Designing a nanobody against a putative quinol monooxygenase from Vibrio

The target is a putative quinol monooxygenase from Vibrio, or possibly one domain of it.

Target sequence: MSNINIIATLHTSAFSKESVRTAMKTVESLSRLEDGCIKYDLYEISEEFKGLPSTGGDFLVIETWKDQESLDRHAKSEHFLNLVSKFNEEELKITVQIINKLK

The binder is a nanobody (VHH) of 125 residues.

Starting sequence: QVQLVESGGGSVQAGGSLRLSCVASGDTSSIKTFGWFRQAPGKEREGVAALSRSGNITYYADSVKGRFTVSLDNAKNTVYLQMNSLKPEDTALYYCAASRDLASFLGFEGSFDYWGQGTQVTVSA

The site on the target combines a helical stretch from Q68 to V84, a loop around F87 and E89, and strand residues I4, I6 and K93 to I99. The nanobody approaches it with CDR2, CDR3 and nearby framework. Numbering is sequential along each chain and follows no antibody scheme.

All structures and outcomes here are computed rather than measured, so read every effect on binding as a prediction. Each candidate makes one substitution in the incumbent, the best design so far, and is compared with it.

Candidate 1. How does F105->M compare with the incumbent in affinity for the target? Prediction: it falls short. Binder F105, in CDR3, rests against target A75, F80 and V96. With methionine, the complex cannot be modelled reliably. A flexible chain probably fills this hydrophobic patch less well than a flat, rigid ring.

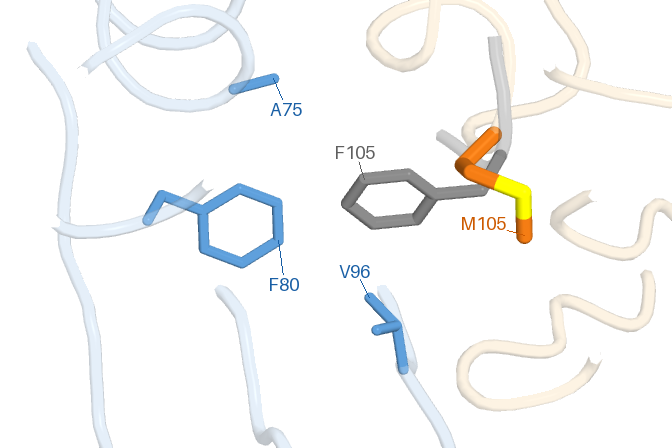
F105->M beside target A75, F80 and V96, with the old side chain in gray, the new one in orange and target residues in blue. These views use one predicted model apiece and draw its polar contacts as dashes; only those that persist from model to model count as bonds in the text.

Candidate 2. Is binding enhanced by Y59->I? Prediction: no, it is essentially unaltered. At this CDR2 position, isoleucine touches target V96 and I98 just as tyrosine does, suggesting that the ring is dispensable. Elsewhere, binder F105 loses contact with target V96, and binder F108 with target I98. The incumbent stays.

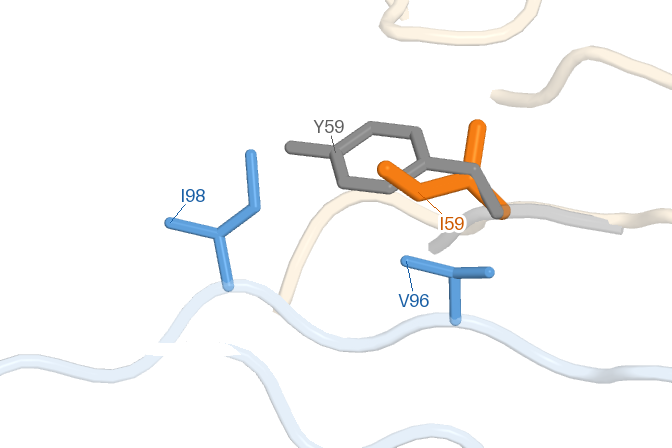
Y59->I beside target V96 and I98.

Candidate 3. Is binding diminished by L106->W? Prediction: no, it stays about level. Binder L106, in CDR3, leans on target L71, while tryptophan also reaches target I6, V96 and I98. Binder D101 is no longer close to the like charge of target D72. These changes look helpful but do not explain the tie, and leucine stays.

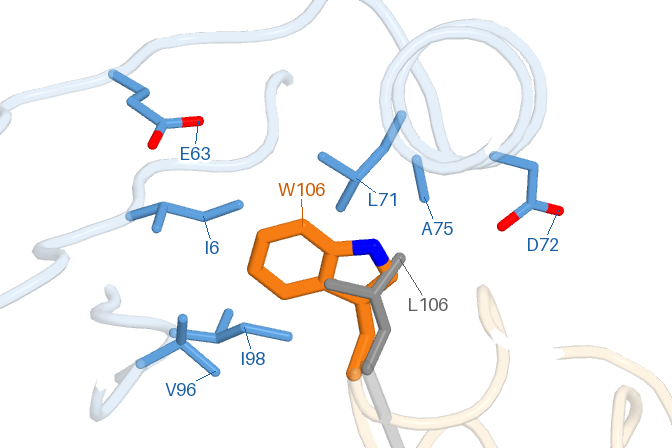
L106->W with target residues including I6, L71, V96 and I98.

Candidate 4. How does N56->S fare against the incumbent? Prediction: about equally. Binder N56, in CDR2, hydrogen-bonds to the backbone of target F87 and pairs its own backbone with that of target I94. The serine variant has no dependable placement, so it is unclear which bonds survive and the tie deserves caution. Asparagine stays.

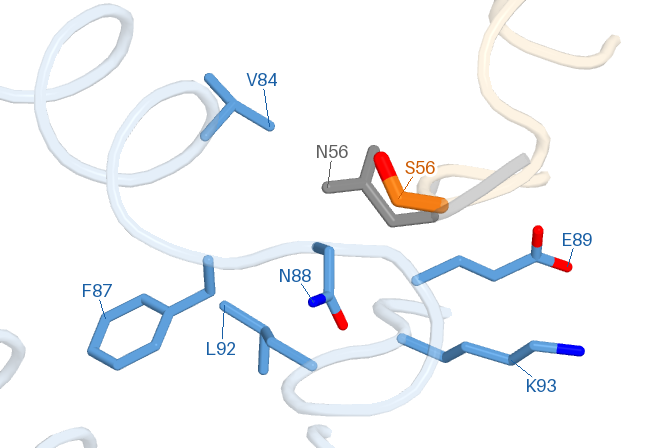
N56->S near target V84, F87, N88, E89, L92 and K93.

Candidate 5. How does S54->D look for binding? Prediction: unremarkable, with little change. Serine and aspartate at this CDR2 position both only graze target E89. The added negative charge is probably too peripheral to matter, and the substitution is not kept.

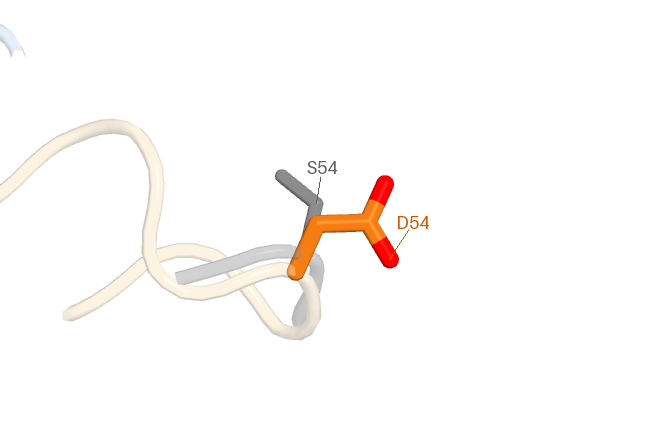
S54->D, with no target residue close enough to be drawn.

Candidate 6. How does F105->L compare with the incumbent in affinity? Prediction: it is weaker. The ring that covers target A75, F80 and V96 gives way to a smaller, branched side chain, and the modelled complex becomes uncertain. Together with methionine, this suggests that hydrophobicity alone is insufficient here.

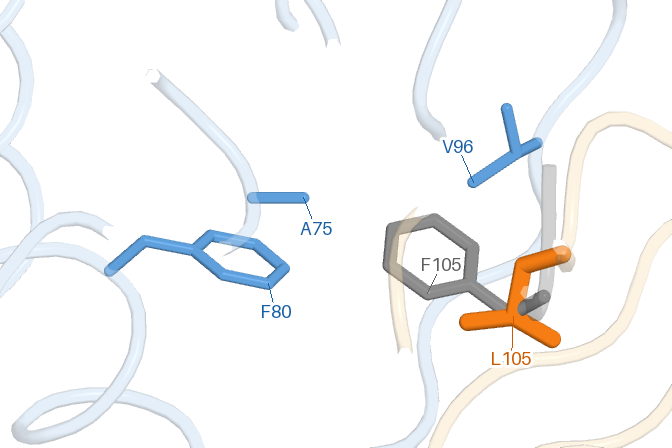
F105->L beside target A75, F80 and V96.

Candidate 7. Does S54->N enhance binding? Prediction: no, it is much the same. Serine brushes target E89, and asparagine brushes both E89 and V84. Binder N56 gains a hydrogen bond to the backbone of target V84, without evident benefit. Position 54 again appears marginal, and serine stays.

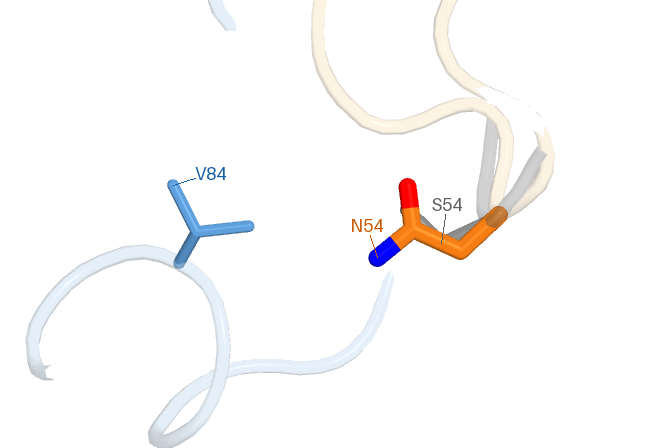
S54->N near target V84.

Candidate 8. Does Y59->W diminish binding? Prediction: no, it is about equal. Tyrosine lies against target V96 and I98, but the tryptophan variant cannot be placed with confidence, leaving its contacts unknown. Nothing suggests that a larger ring helps, and the incumbent stays.

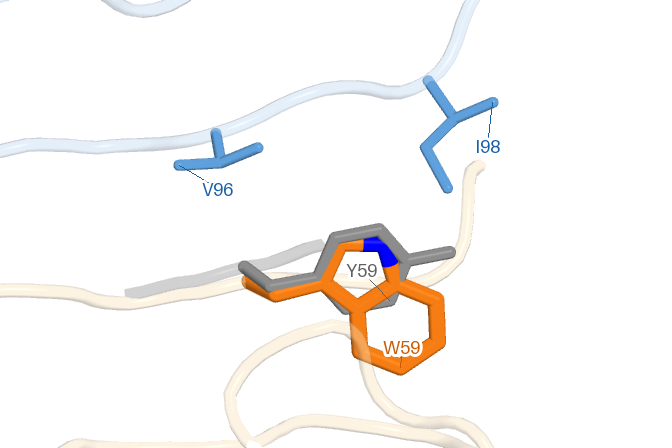
Y59->W beside target V96 and I98.

Candidate 9. How does D101->P fare against the incumbent? Prediction: worse. Binder D101, in CDR3, forms a salt bridge with target K76 while sitting near the negatively charged target D72. Proline removes the charge, and no reliable binding arrangement emerges. Either the missing salt bridge or proline's constraint on the loop could be responsible.

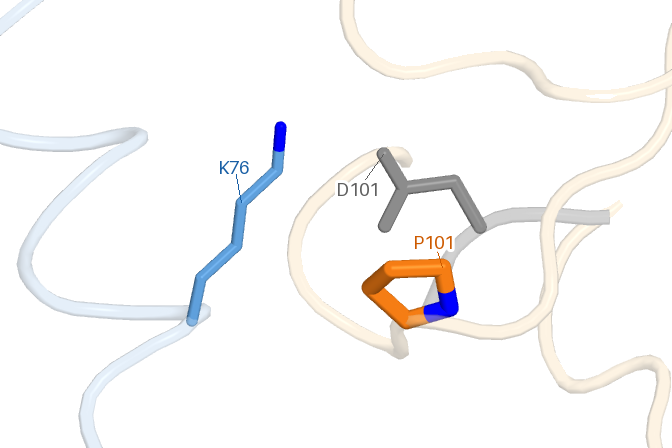
D101->P near target K76.

Candidate 10. How does G55->H look for binding? Prediction: essentially unchanged. Binder G55, in CDR2, makes only glancing contact with target E89 and K93, whereas histidine settles against target V84. There seems to be room for a side chain but little reward for one, so glycine stays.

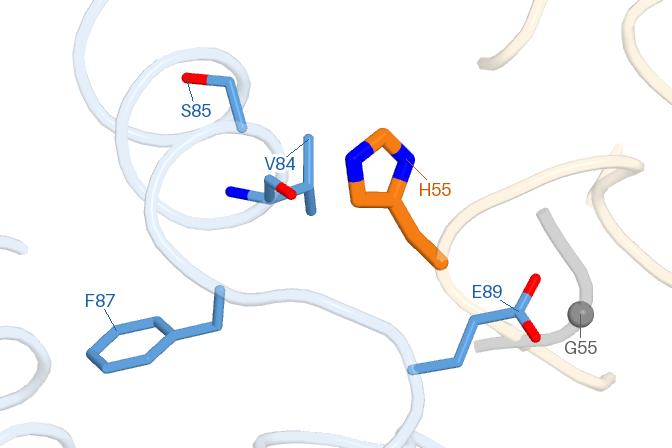
G55->H near target V84, S85, F87 and E89, with the old binder laid onto the new pose.

Candidate 11. How does T58->D compare with the incumbent in affinity? Prediction: it outperforms it. Binder T58, in CDR2, pairs backbone to backbone with target I94 and V96 and hydrogen-bonds to target T95. Aspartate keeps these bonds, lies against target K93 and forms a salt bridge with it. The backbone of binder G55 also gains a hydrogen bond to that lysine. Adding a complementary charge while preserving the strand pairing likely explains the gain. T58->D is carried forward.

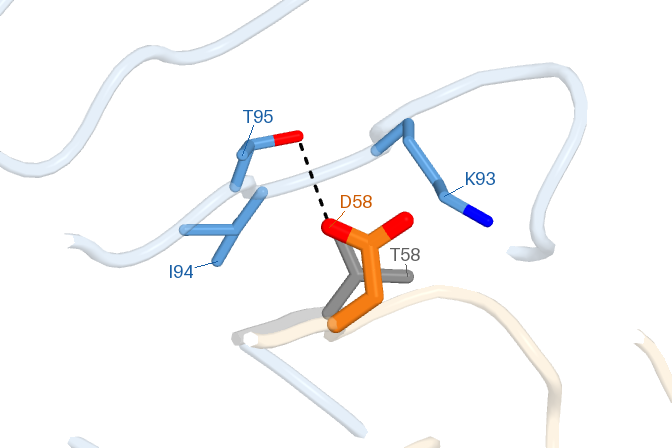
T58->D beside target K93, I94 and T95.

Candidate 12. Is binding enhanced by I57->Y? Prediction: no, it is greatly diminished. Binder I57, in CDR2, nestles against target F80, V84 and I94, between helix and strand. With tyrosine, no trustworthy complex is obtained. A long ring with a polar tip is probably a poor fit for this nonpolar recess.

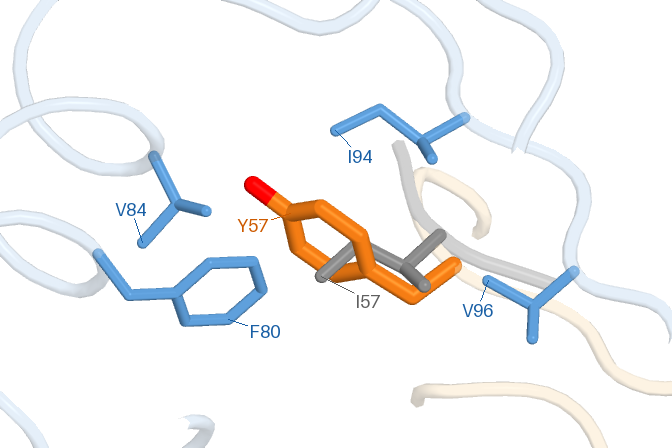
I57->Y beside target F80, V84, I94 and V96.

Candidate 13. Is binding diminished by L102->W? Prediction: yes, it is weaker. Binder L102, in CDR3, only skims target F80 and L81, and tryptophan finds no lasting contact with the target. Such light contacts hardly explain the decline, though the extra bulk may disturb the loop.

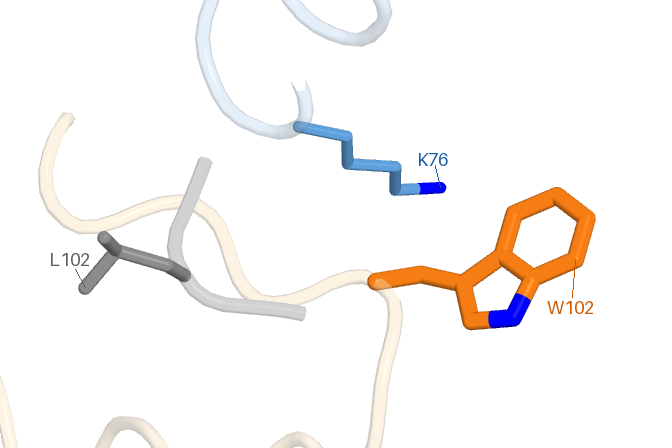
L102->W near target K76, with the old binder laid onto the new pose.

Candidate 14. How does F105->K fare against the incumbent? Prediction: far worse. In this incumbent, binder F105 rests on target F80 and V96, and the lysine variant has no convincing placement. Losing the ring and bringing a charge to a nonpolar patch plausibly accounts for the severe drop.

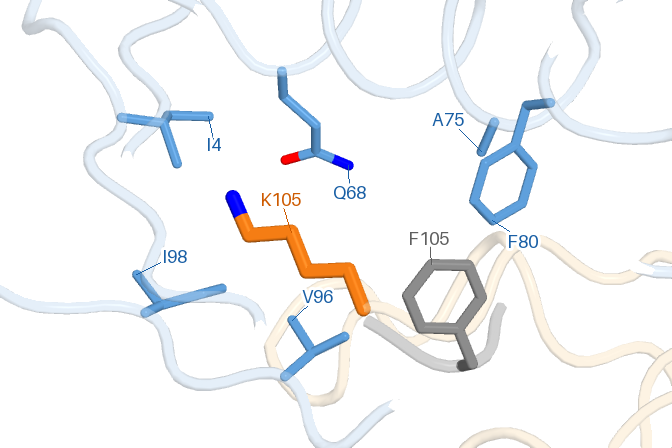
F105->K near target residues including A75, F80 and V96, with the variant laid onto the earlier design's pose.

Candidate 15. How does N56->Q look for binding? Prediction: promising, as binding improves. Asparagine here touches target V84, hydrogen-bonds to the backbone of target F87 and pairs with the backbone of target I94. Glutamine keeps all this and adds hydrogen bonds to the backbones of target V84 and L92, probably because its extra methylene gives the amide more reach. Elsewhere, binder Y59 gains contact with target V96, binder Y60 pairs with that residue's backbone, and binder F108 meets target L71, while binder I57 loses target V84. N56->Q joins T58->D in the incumbent.

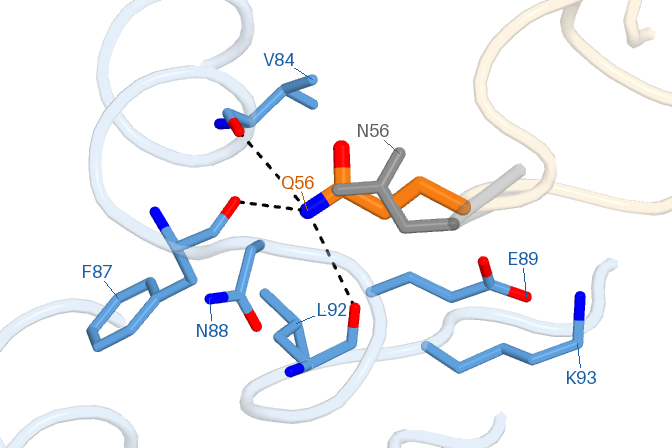
N56->Q near target V84, F87, N88, E89, L92 and K93.

Candidate 16. How does L106->T compare with the incumbent in affinity? Prediction: it falls short. Threonine still touches target L71, but binder F108 no longer does. Binder Q56 loses its hydrogen bond to target L92, and binder Y60 its pairing with target V96. New contacts, from binder Q56 to target N88 and E89 and from binder D101 to target K76, do not compensate. Since tryptophan is tolerated, this position seems to need a sizeable hydrophobic side chain.

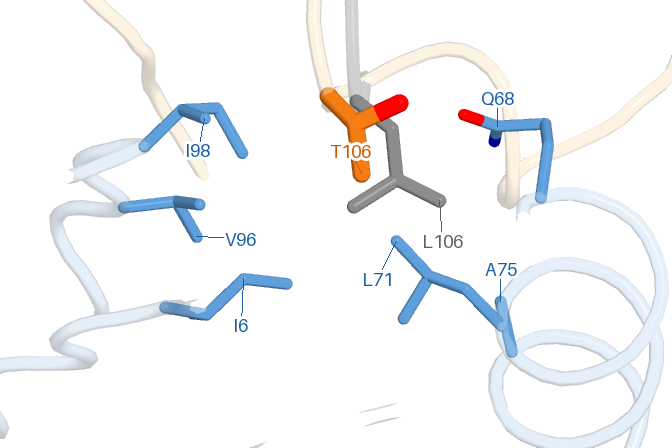
L106->T with target residues including Q68, L71 and A75.

Candidate 17. Is binding enhanced by Q56->T? Prediction: no, it drops sharply. Threonine retains the backbone pairing with target I94 but loses glutamine's hydrogen bonds to the backbones of target V84, F87 and L92. Contact with target V84 passes to binder I57. Those lost bonds are a likely cause, though serine's earlier, uncertain tie with asparagine cautions against blaming side-chain length alone.

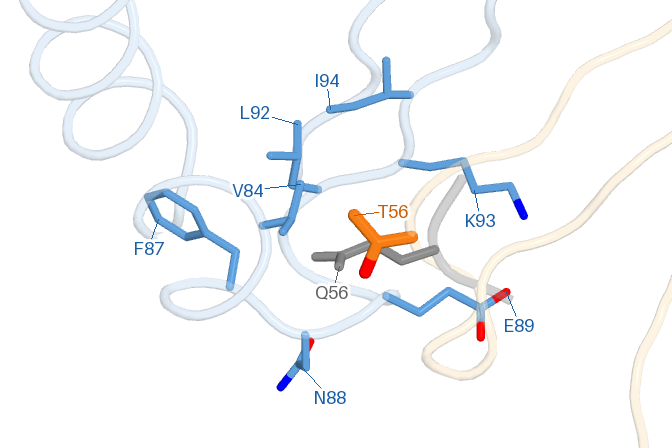
Q56->T near target residues including V84, F87, L92 and I94.

Candidate 18. Is binding diminished by I57->Y, now made in the incumbent carrying T58->D + N56->Q? Prediction: yes, greatly. Binder I57 here rests on target F80, and tyrosine again leaves the complex without a reliable model. The repeat suggests that the poor fit is independent of whether asparagine or glutamine sits next door.

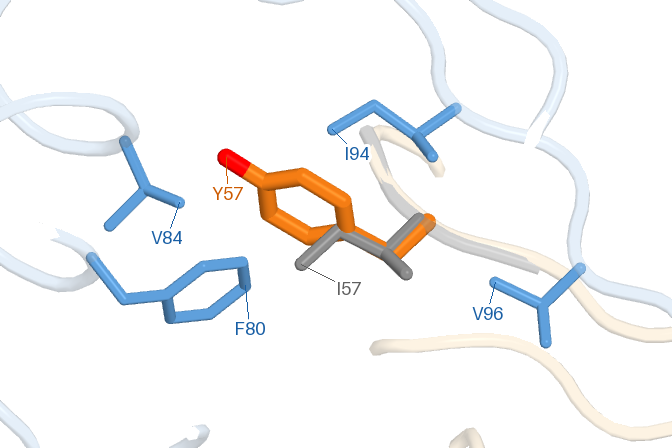
I57->Y beside target F80, V84, I94 and V96.

Candidate 19. How does Y59->S fare against the incumbent? Prediction: better. Tyrosine touches target V96 and I98, whereas serine touches only V96, and binder Y60 gains contact with target T95. These contacts do not fully explain the improvement. A small side chain may let the paired strands settle together, which would fit the lack of gain from isoleucine or tryptophan in the starting design. Y59->S is carried forward.

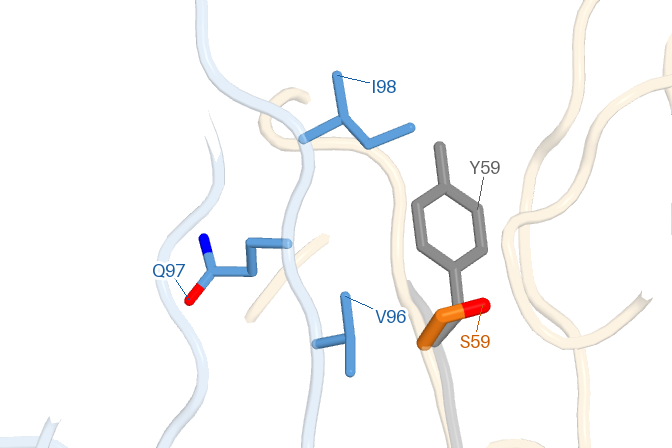
Y59->S beside target V96, Q97 and I98.

The best design overall carries N56->Q + T58->D + Y59->S, all in CDR2. It is predicted to bind far better than the starting design, and its interface is modelled with confidence.

Final sequence: QVQLVESGGGSVQAGGSLRLSCVASGDTSSIKTFGWFRQAPGKEREGVAALSRSGQIDSYADSVKGRFTVSLDNAKNTVYLQMNSLKPEDTALYYCAASRDLASFLGFEGSFDYWGQGTQVTVSA

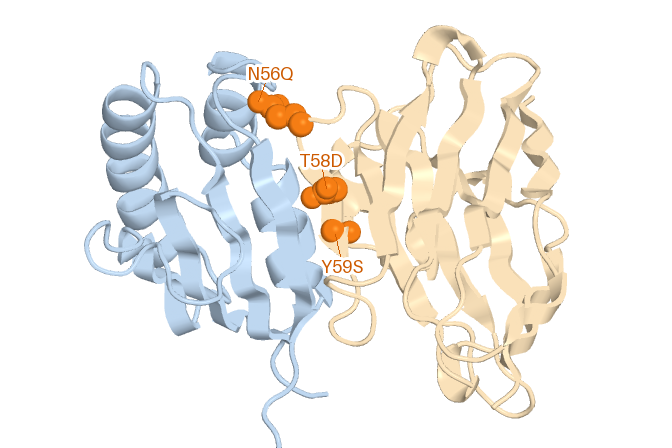
The whole final complex, with the target in pale blue, the binder in pale orange and the side chains changed by N56->Q + T58->D + Y59->S as orange spheres.

What does this target want from a binder? The predictions favor backbone pairing along its strand, with binder positions 56, 58 and 60 bonded to target I94 and V96. On that footing, they favor glutamine at 56 to reach the backbone of target V84, F87 and L92, a compact hydrophobic isoleucine at 57 against target F80 and I94, aspartate at 58 opposite target K93, and a small serine at 59. Binder framework residues D62 and K65 also meet target Q97, though neither is tested by substitution.

In CDR3, the predictions favor phenylalanine at 105 over target A75, F80 and V96, a sizeable hydrophobic residue at 106 against target L71, and keeping aspartate at 101 opposite target K76. Binder A103 and F108, also untested, extend the contact along the target's helical stretch.

The predictions argue against tyrosine at 57, threonine at 56 or 106, proline at 101, tryptophan at 102, and methionine, leucine or especially lysine at 105. The substitutions tried at 54 and 55 make little predicted difference, and extra bulk brings no expected gain at any position where an aromatic ring is added or enlarged.